# A nanobody against a Microbacterium TfoX N-terminal domain-containing protein

Target sequence: MVDHAARDRAHEAFDPIAQRYLARDGVDIGRMFGSEGLRVRGKVFAFVGFDGGLILKLPEARVDEISAEGWGTRMAMRGRPMREWAVLDVDELAHWDAAVGEAFAFVDELTE

Starting nanobody: QLQLVESGGGLVQPGGSLRLSCEASGFDVLIFFEGWYRQAPGKQRELVAYINSNDFIDYADSVKGRFTISRDNAKNTVYLQMNSLRPEDTAIYYCVKAVITPRLRLEDYWGKGTPVTVSS

Computed backbone of the complex, before any changes:
């Protein structure tokens, strides 16, 4: 089931956040199939999924905390939970800006 | 590199059926989108059907009720069952996957395409 309203709201919220990060060295937008992802030096740290969730690359412990606190969930890939990917619902917009910053910091520190 | 091999296209009469297959081989990657695009002569490529990492499925309005996408993860294969085919379904059909590599790079992979012709 596709929730077009949630996807539209997600992009409206994500776009201003993304614009702020684009001013940073090494940050750009990767585009794929009507989706776009924030990258730092070619590495993805945040994007909006087709169902309107904000998807973030975060440390495993942080994904655990976000899930336990109830404002995000662990991403699943074909039923397999991902260790370092979290999904934030559009109803959790108050968390989005800070969480994108955490994802940026985590991925920015990764080599390769 | 991830490679996609489509099969199942061909010539069929209106009202007929075809089943397209897309078999993938390659590196272990995070696949967040799997789908089918088509391109009719003189037209832009259009999304026909997709399935995401959460088994969320959607279709273009023009094919709803006639086409079914499915996935067999054990065979690393995605299918498109096309029923009640119409002349306007004539196009080259492409299997597409969008992935994030282990090094966190966004990449999209396209098959070579399999032609489908619906004609009397």
């Amino acid at each position: 089931m596709v929730d077009h309203a949630a996807r539209d709201r997600a992009h409206e919220a994500f776009d201003p956040i993304a614009q702020r990060y684009l001013a940073r060295d090494g940050v750009d937008i990767g585009r794929m199939f009507g989706s776009e992802g924030l990258r730092v030096r070619g590495k993805v740290f945040a994007f909006v999924g087709f169902d309107g969730g904000l998807i973030l690359k975060l440390p495993e412990a942080r994904v655990d905390e976000i899930s336990a606190e109830g404002w995000g969930t662990r991403m699943a890939m074909r039923g397999r939970p991902m260790r370092e990917w979290a999904v934030l619902d559009v109803d959790e917009l108050a968390h989005w800006d800070a969480a994108v910053g955490e994802a940026f910091a985590f991925v920015d520190e990764l080599t390769e | 590199q991830l490679q996609l091999v489509e099969s199942g296209g061909g010539l069929v009469q209106p009202g007929g059926s075809l089943r397209l297959s897309c078999e993938a081989s390659g590196f272990d990657v995070l696949i967040f989108f799997e789908g089918w695009y088509r391109q009719a002569p003189g037209k832009q490529r259009e999304l026909v059907a997709y399935i995401n990492s959460n088994d969320f499925i959607d279709y273009a309005d023009s094919v709803k009720g006639r086409f079914t996408i499915s996935r067999d993860n054990a065979k690393n294969t995605v299918y498109l069952q096309m029923n009640s085919l119409r002349p306007e379904d004539t196009a080259i059909y492409y299997c597409v996957k969008a992935v994030i590599t282990p090094r966190l790079r966004l990449e999209d992979y396209w098959g070579k395409g399999t032609p489908v012709t619906v004609s009397s």

The site on this TfoX domain protein is a hydrophobic surface of strands and loops, including Met32, Phe33, Val44, Phe47, Phe50, Met77 and Trp85, bordered by charged residues such as Lys43, Asp51 and Arg78. All structures and binding changes here are computed, and none has been checked by experiment.

Numbering is sequential along each chain, with no antibody scheme. Each variant is compared with the baseline, the best design so far.

## CDR1 and CDR3

Ile31Arg, in CDR1, is predicted to impair binding severely. The isoleucine only grazes target Met77 and Arg78, and with arginine the complex cannot be modelled reliably. Repulsion from target Arg78 is a plausible cause.

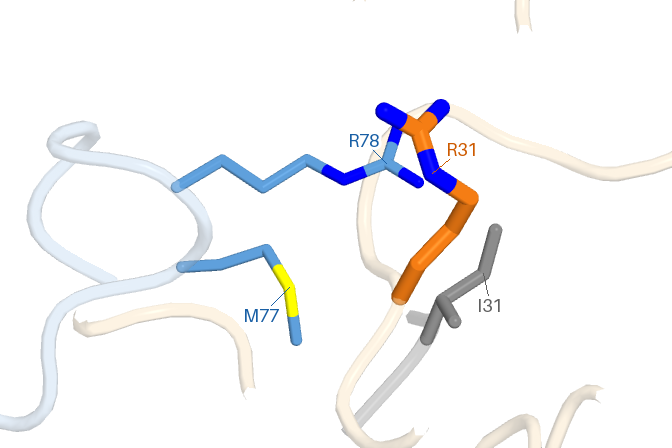
Ile31Arg laid onto the baseline pose, with the old side chain gray, the new one orange, and target Met77 and Arg78 blue. Throughout, dashed lines are the polar contacts of just the one model drawn; the description keeps to bonds found in a majority of the models.

Ala98Phe, in CDR3, is expected to hurt badly. The alanine's methyl rests against target Met32 and Phe33, whereas the variant has no dependable pose. There is probably no room for a ring.

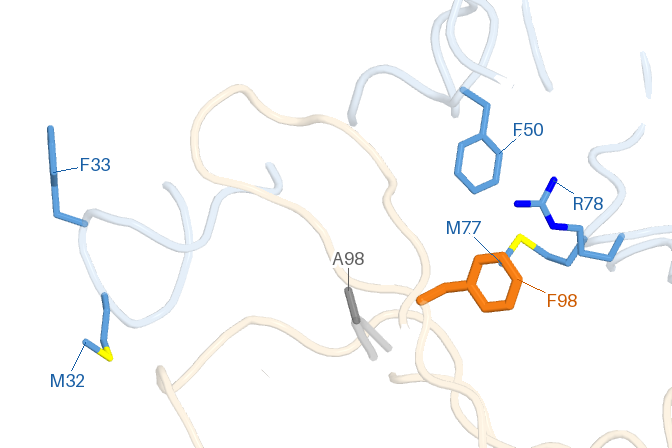
Ala98Phe with target Met32, Phe33, Phe50, Met77 and Arg78.

Arg103His leaves predicted binding about the same. Arginine lies against target Glu112, while histidine makes a backbone hydrogen bond to target Lys43 instead. The exchange seems even, and the starting design remains the baseline.

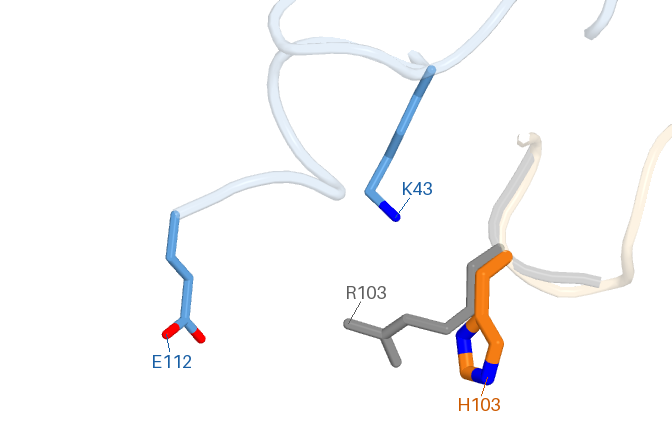
Arg103His with target Lys43 and Glu112.

## CDR2 and the strand contact of CDR3

Asn52Leu is computed to be strongly favorable and enters the baseline. Asparagine hardly reaches target Asp51, but leucine packs against both Asp51 and Phe50, and a nonpolar side chain probably suits that aromatic ring better. Shifts elsewhere may contribute: binder Leu30 gains target Met75 and binder Leu106 gains target Phe47, although binder Phe33 and Ser53 lose contacts.

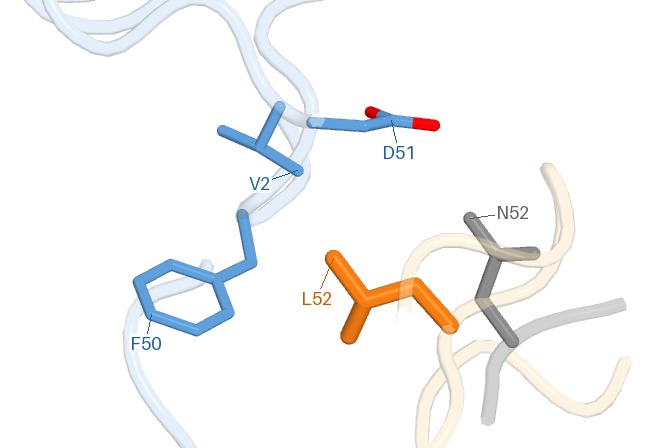
Asn52Leu with target Val2, Phe50 and Asp51.

With Leu104Met, the nanobody is much less likely to bind, by the model. Leucine sits among target Lys43, Lys57, Trp85 and Val107, its backbone hydrogen-bonded to that of Val44. Methionine keeps all of these except Trp85, which suggests that leucine's branched end fills this spot better than a flexible, unbranched chain.

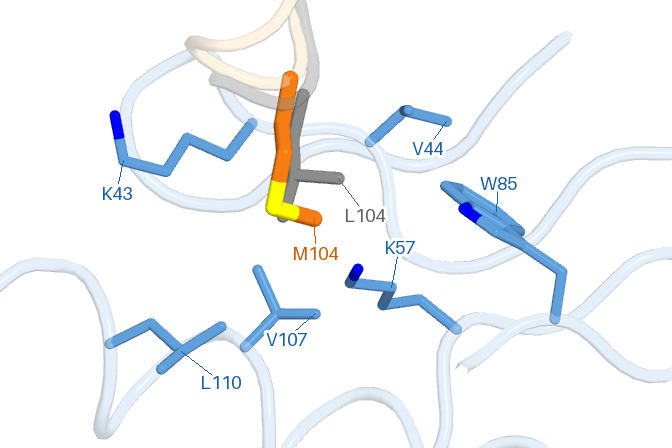
Leu104Met with target Lys43, Val44, Lys57, Trp85, Val107 and Leu110.

Phe56Tyr is computed to be neutral and is not kept. Either ring lies against target Met1 and Val2, and the hydroxyl adds no contact.

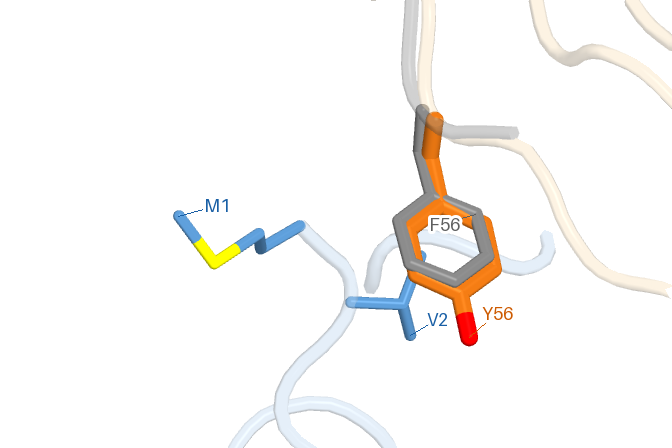
Phe56Tyr with target Met1 and Val2.

## The aromatic patch and its rim

Phe33Asn, in CDR1, is expected to hurt a great deal. Both side chains touch the target's own Phe33, but a small polar amide is presumably a poor substitute for ring-against-ring packing. Binder Ile31 also loses touch with target Met77.

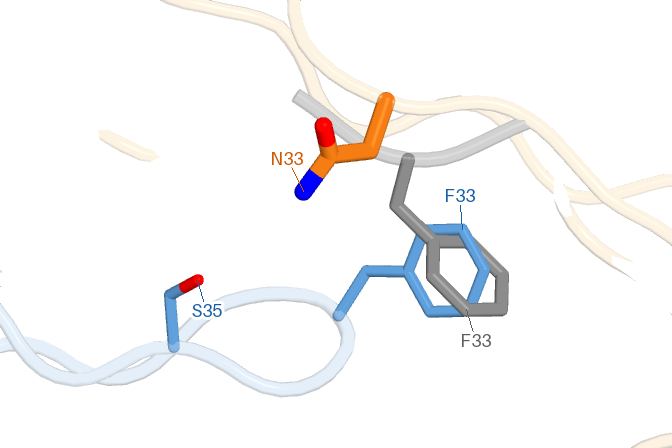
Binder Phe33Asn with target Phe33 and Ser35.

Arg103Tyr is predicted to impair binding sharply. Arginine merely brushes target Lys43 and Glu112, and tyrosine only Lys43, so the local contacts explain little. The cost may lie at binder Arg105, which loses its hydrogen bonds to the backbone of target Arg41 and Gly42.

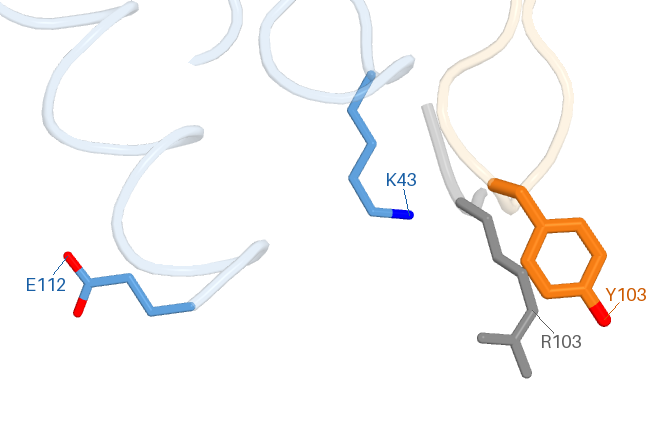
Arg103Tyr with target Lys43 and Glu112.

Arg103Lys is expected neither to help nor to hurt. Lysine preserves the positive charge and the glancing contact with target Lys43 and Glu112. Arginine stays in the baseline.

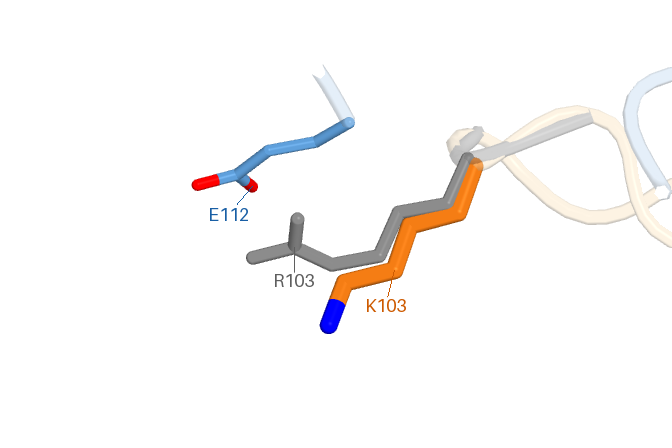
Arg103Lys with target Glu112.

Back in CDR2, Leu52His is computed to be unfavorable. Histidine still packs against target Phe50 and adds a hydrogen bond to its backbone, but gives up leucine's contact with Asp51. The new bond may not repay the cost of taking a polar ring out of water, consistent with leucine also outranking asparagine.

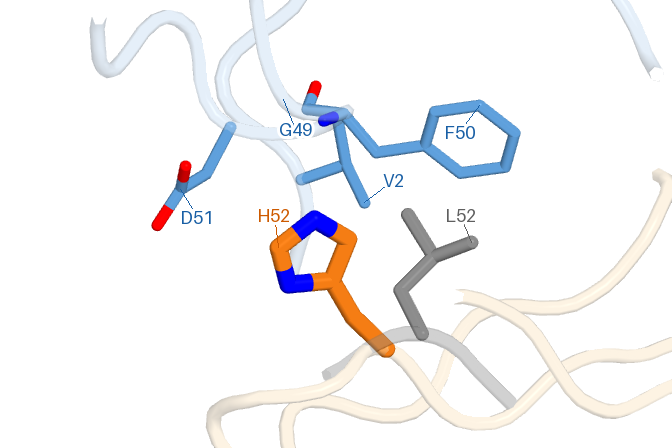
Leu52His with target Val2, Gly49, Phe50 and Asp51.

By the model, Phe32Lys makes the nanobody far less likely to bind. Phenylalanine nestles against target Met32, Ser35 and Phe47, while the lysine variant cannot be placed with confidence. Burying a charge in such nonpolar surroundings is the likely problem.

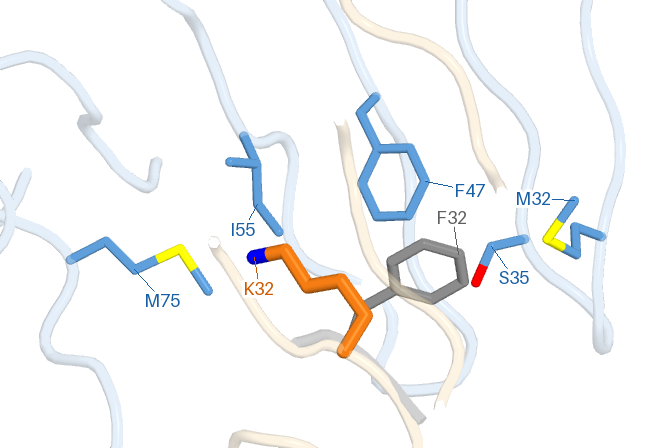
Phe32Lys laid onto the baseline pose, with target Met32, Ser35, Phe47, Ile55 and Met75.

## CDR2 at the target's N-terminus

Phe56Ala is predicted to improve binding and joins Leu52 in the baseline. The ring touches target Met1 and Val2, and alanine only Val2. In return, binder Tyr50 and Asp58 now pack against that valine, and binder Ile57 forms a backbone-to-backbone hydrogen bond with it. Removing bulk that tyrosine retains apparently lets the target's N-terminus settle along CDR2.

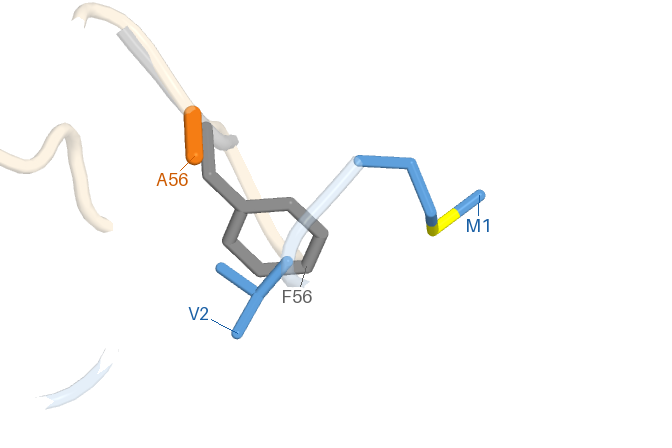
Phe56Ala with target Met1 and Val2.

## CDR1 on the hydrophobic surface

Phe32Ile is expected to help and is carried forward. In the current baseline, phenylalanine contacts target Ser35 and Phe47; isoleucine keeps Phe47 and trades the serine for Phe50. Unlike lysine, it keeps the position nonpolar, and its shape may fit the two rings better. Binder Asp58 also gains a contact with target His4 and a salt bridge to Arg7, while binder Ala56 leaves target Val2.

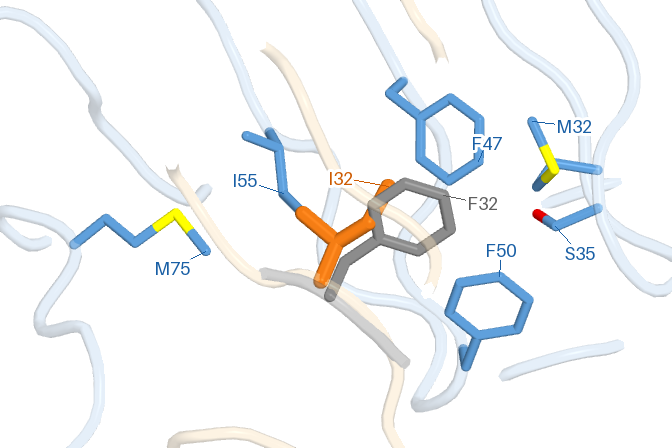
Phe32Ile with target Met32, Ser35, Phe47, Phe50, Ile55 and Met75.

Next door, Phe33Ile is computed to be highly unfavorable. Both residues touch target Phe33 and Phe50, but binder Ile32 loses target Phe50 and the Asp58 salt bridge disappears. Taken with the asparagine variant, this suggests that the position needs a broad aromatic face as well as hydrophobicity.

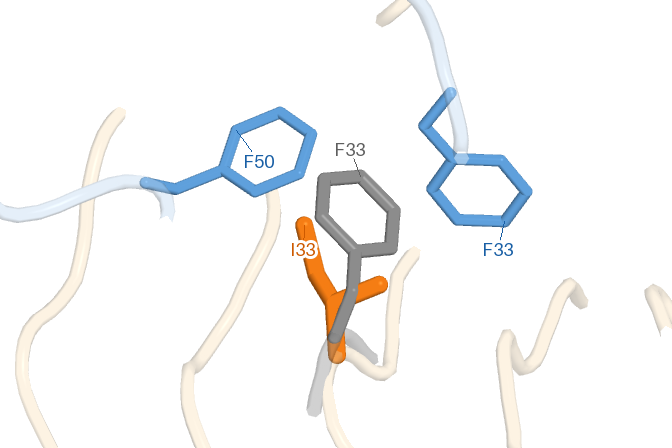
Binder Phe33Ile with target Phe33 and Phe50.

Leu30His is predicted to impair binding greatly. Leucine lies in a cluster of target Met75, Met77, Met82 and Trp85, of which histidine reaches only Met77 and Met82. A flat, polar ring seems ill suited to this greasy pocket. The salt bridge from binder Asp28 to target Arg80 is lost too.

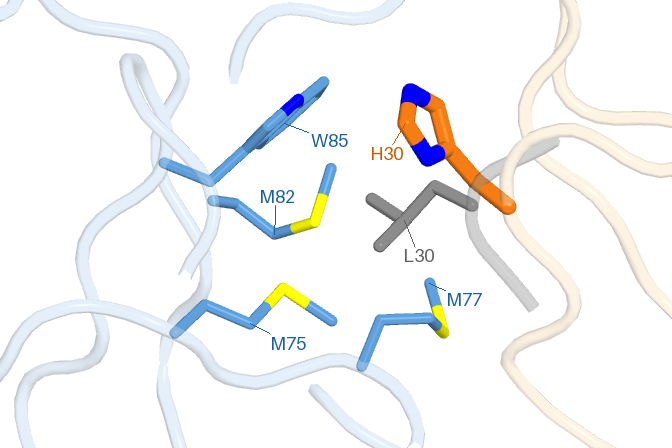
Leu30His with target Met75, Met77, Met82 and Trp85.

## The edges of CDR2 and CDR3

With Asp55Gly, the nanobody is about as likely to bind as before, by the model. Neither residue makes a lasting contact with the target, and the aspartate is retained.

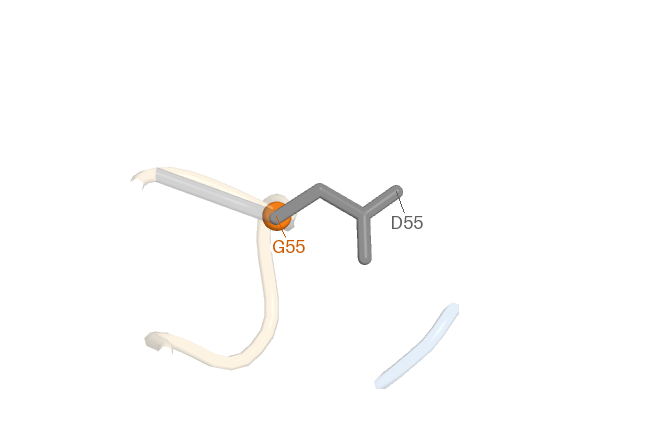
Asp55Gly, with no target residue near enough to draw.

Arg103Tyr, now on the baseline carrying Ile32 and Ala56, is computed to be neutral and is not adopted. Both side chains only skim target Lys43, and this time binder Arg105 loses no hydrogen bonds. The earlier penalty therefore seems to depend on the surrounding design.

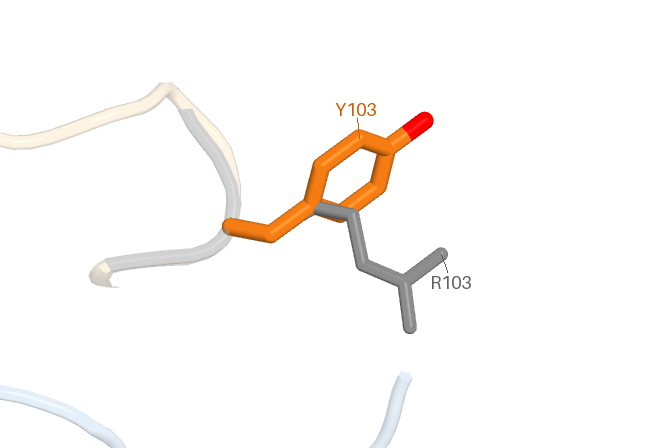
Arg103Tyr, with no target residue close enough to show.

## The whole interface

The best design combines Phe32Ile, Asn52Leu and Phe56Ala and is, by the model, far more likely to bind than the start. Its interface is predicted with confidence.

Its sequence: QLQLVESGGGLVQPGGSLRLSCEASGFDVLIIFEGWYRQAPGKQRELVAYILSNDAIDYADSVKGRFTISRDNAKNTVYLQMNSLRPEDTAIYYCVKAVITPRLRLEDYWGKGTPVTVSS

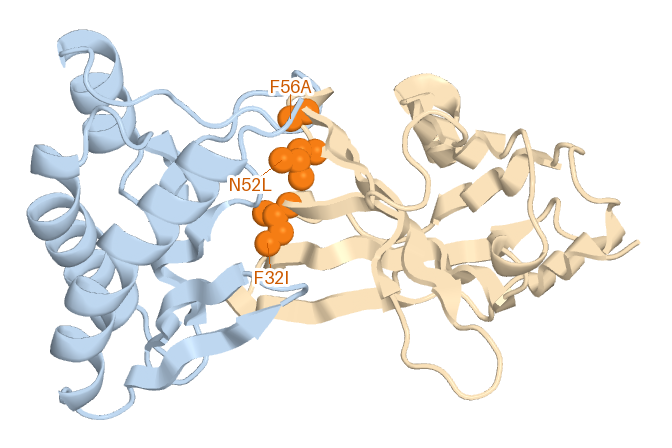
The final complex, with the target pale blue, the binder pale orange and the side chains that differ from the start as orange spheres.

The predictions favor a nonpolar binding surface with closely matched shapes. In CDR1, that means leucine at 30 for the target's methionine cluster, isoleucine at 32 against target Phe47 and Phe50, and phenylalanine at 33 against target Phe33. In CDR2, they favor leucine at 52 beside target Phe50 and a small residue at 56, which appears to leave room for backbone pairing with target Val2. In CDR3, they favor a small alanine at 98 and a branched leucine at 104 that reaches target Trp85.

Binder positions 55 and 103 offer no predicted gain among the residues tried, and tyrosine at 103 can be costly in some backgrounds. The predictions argue against positive charge at 31 or 32, polar side chains at 30, 33 or 52, loss of the ring at 33, bulk at 98 and methionine at 104.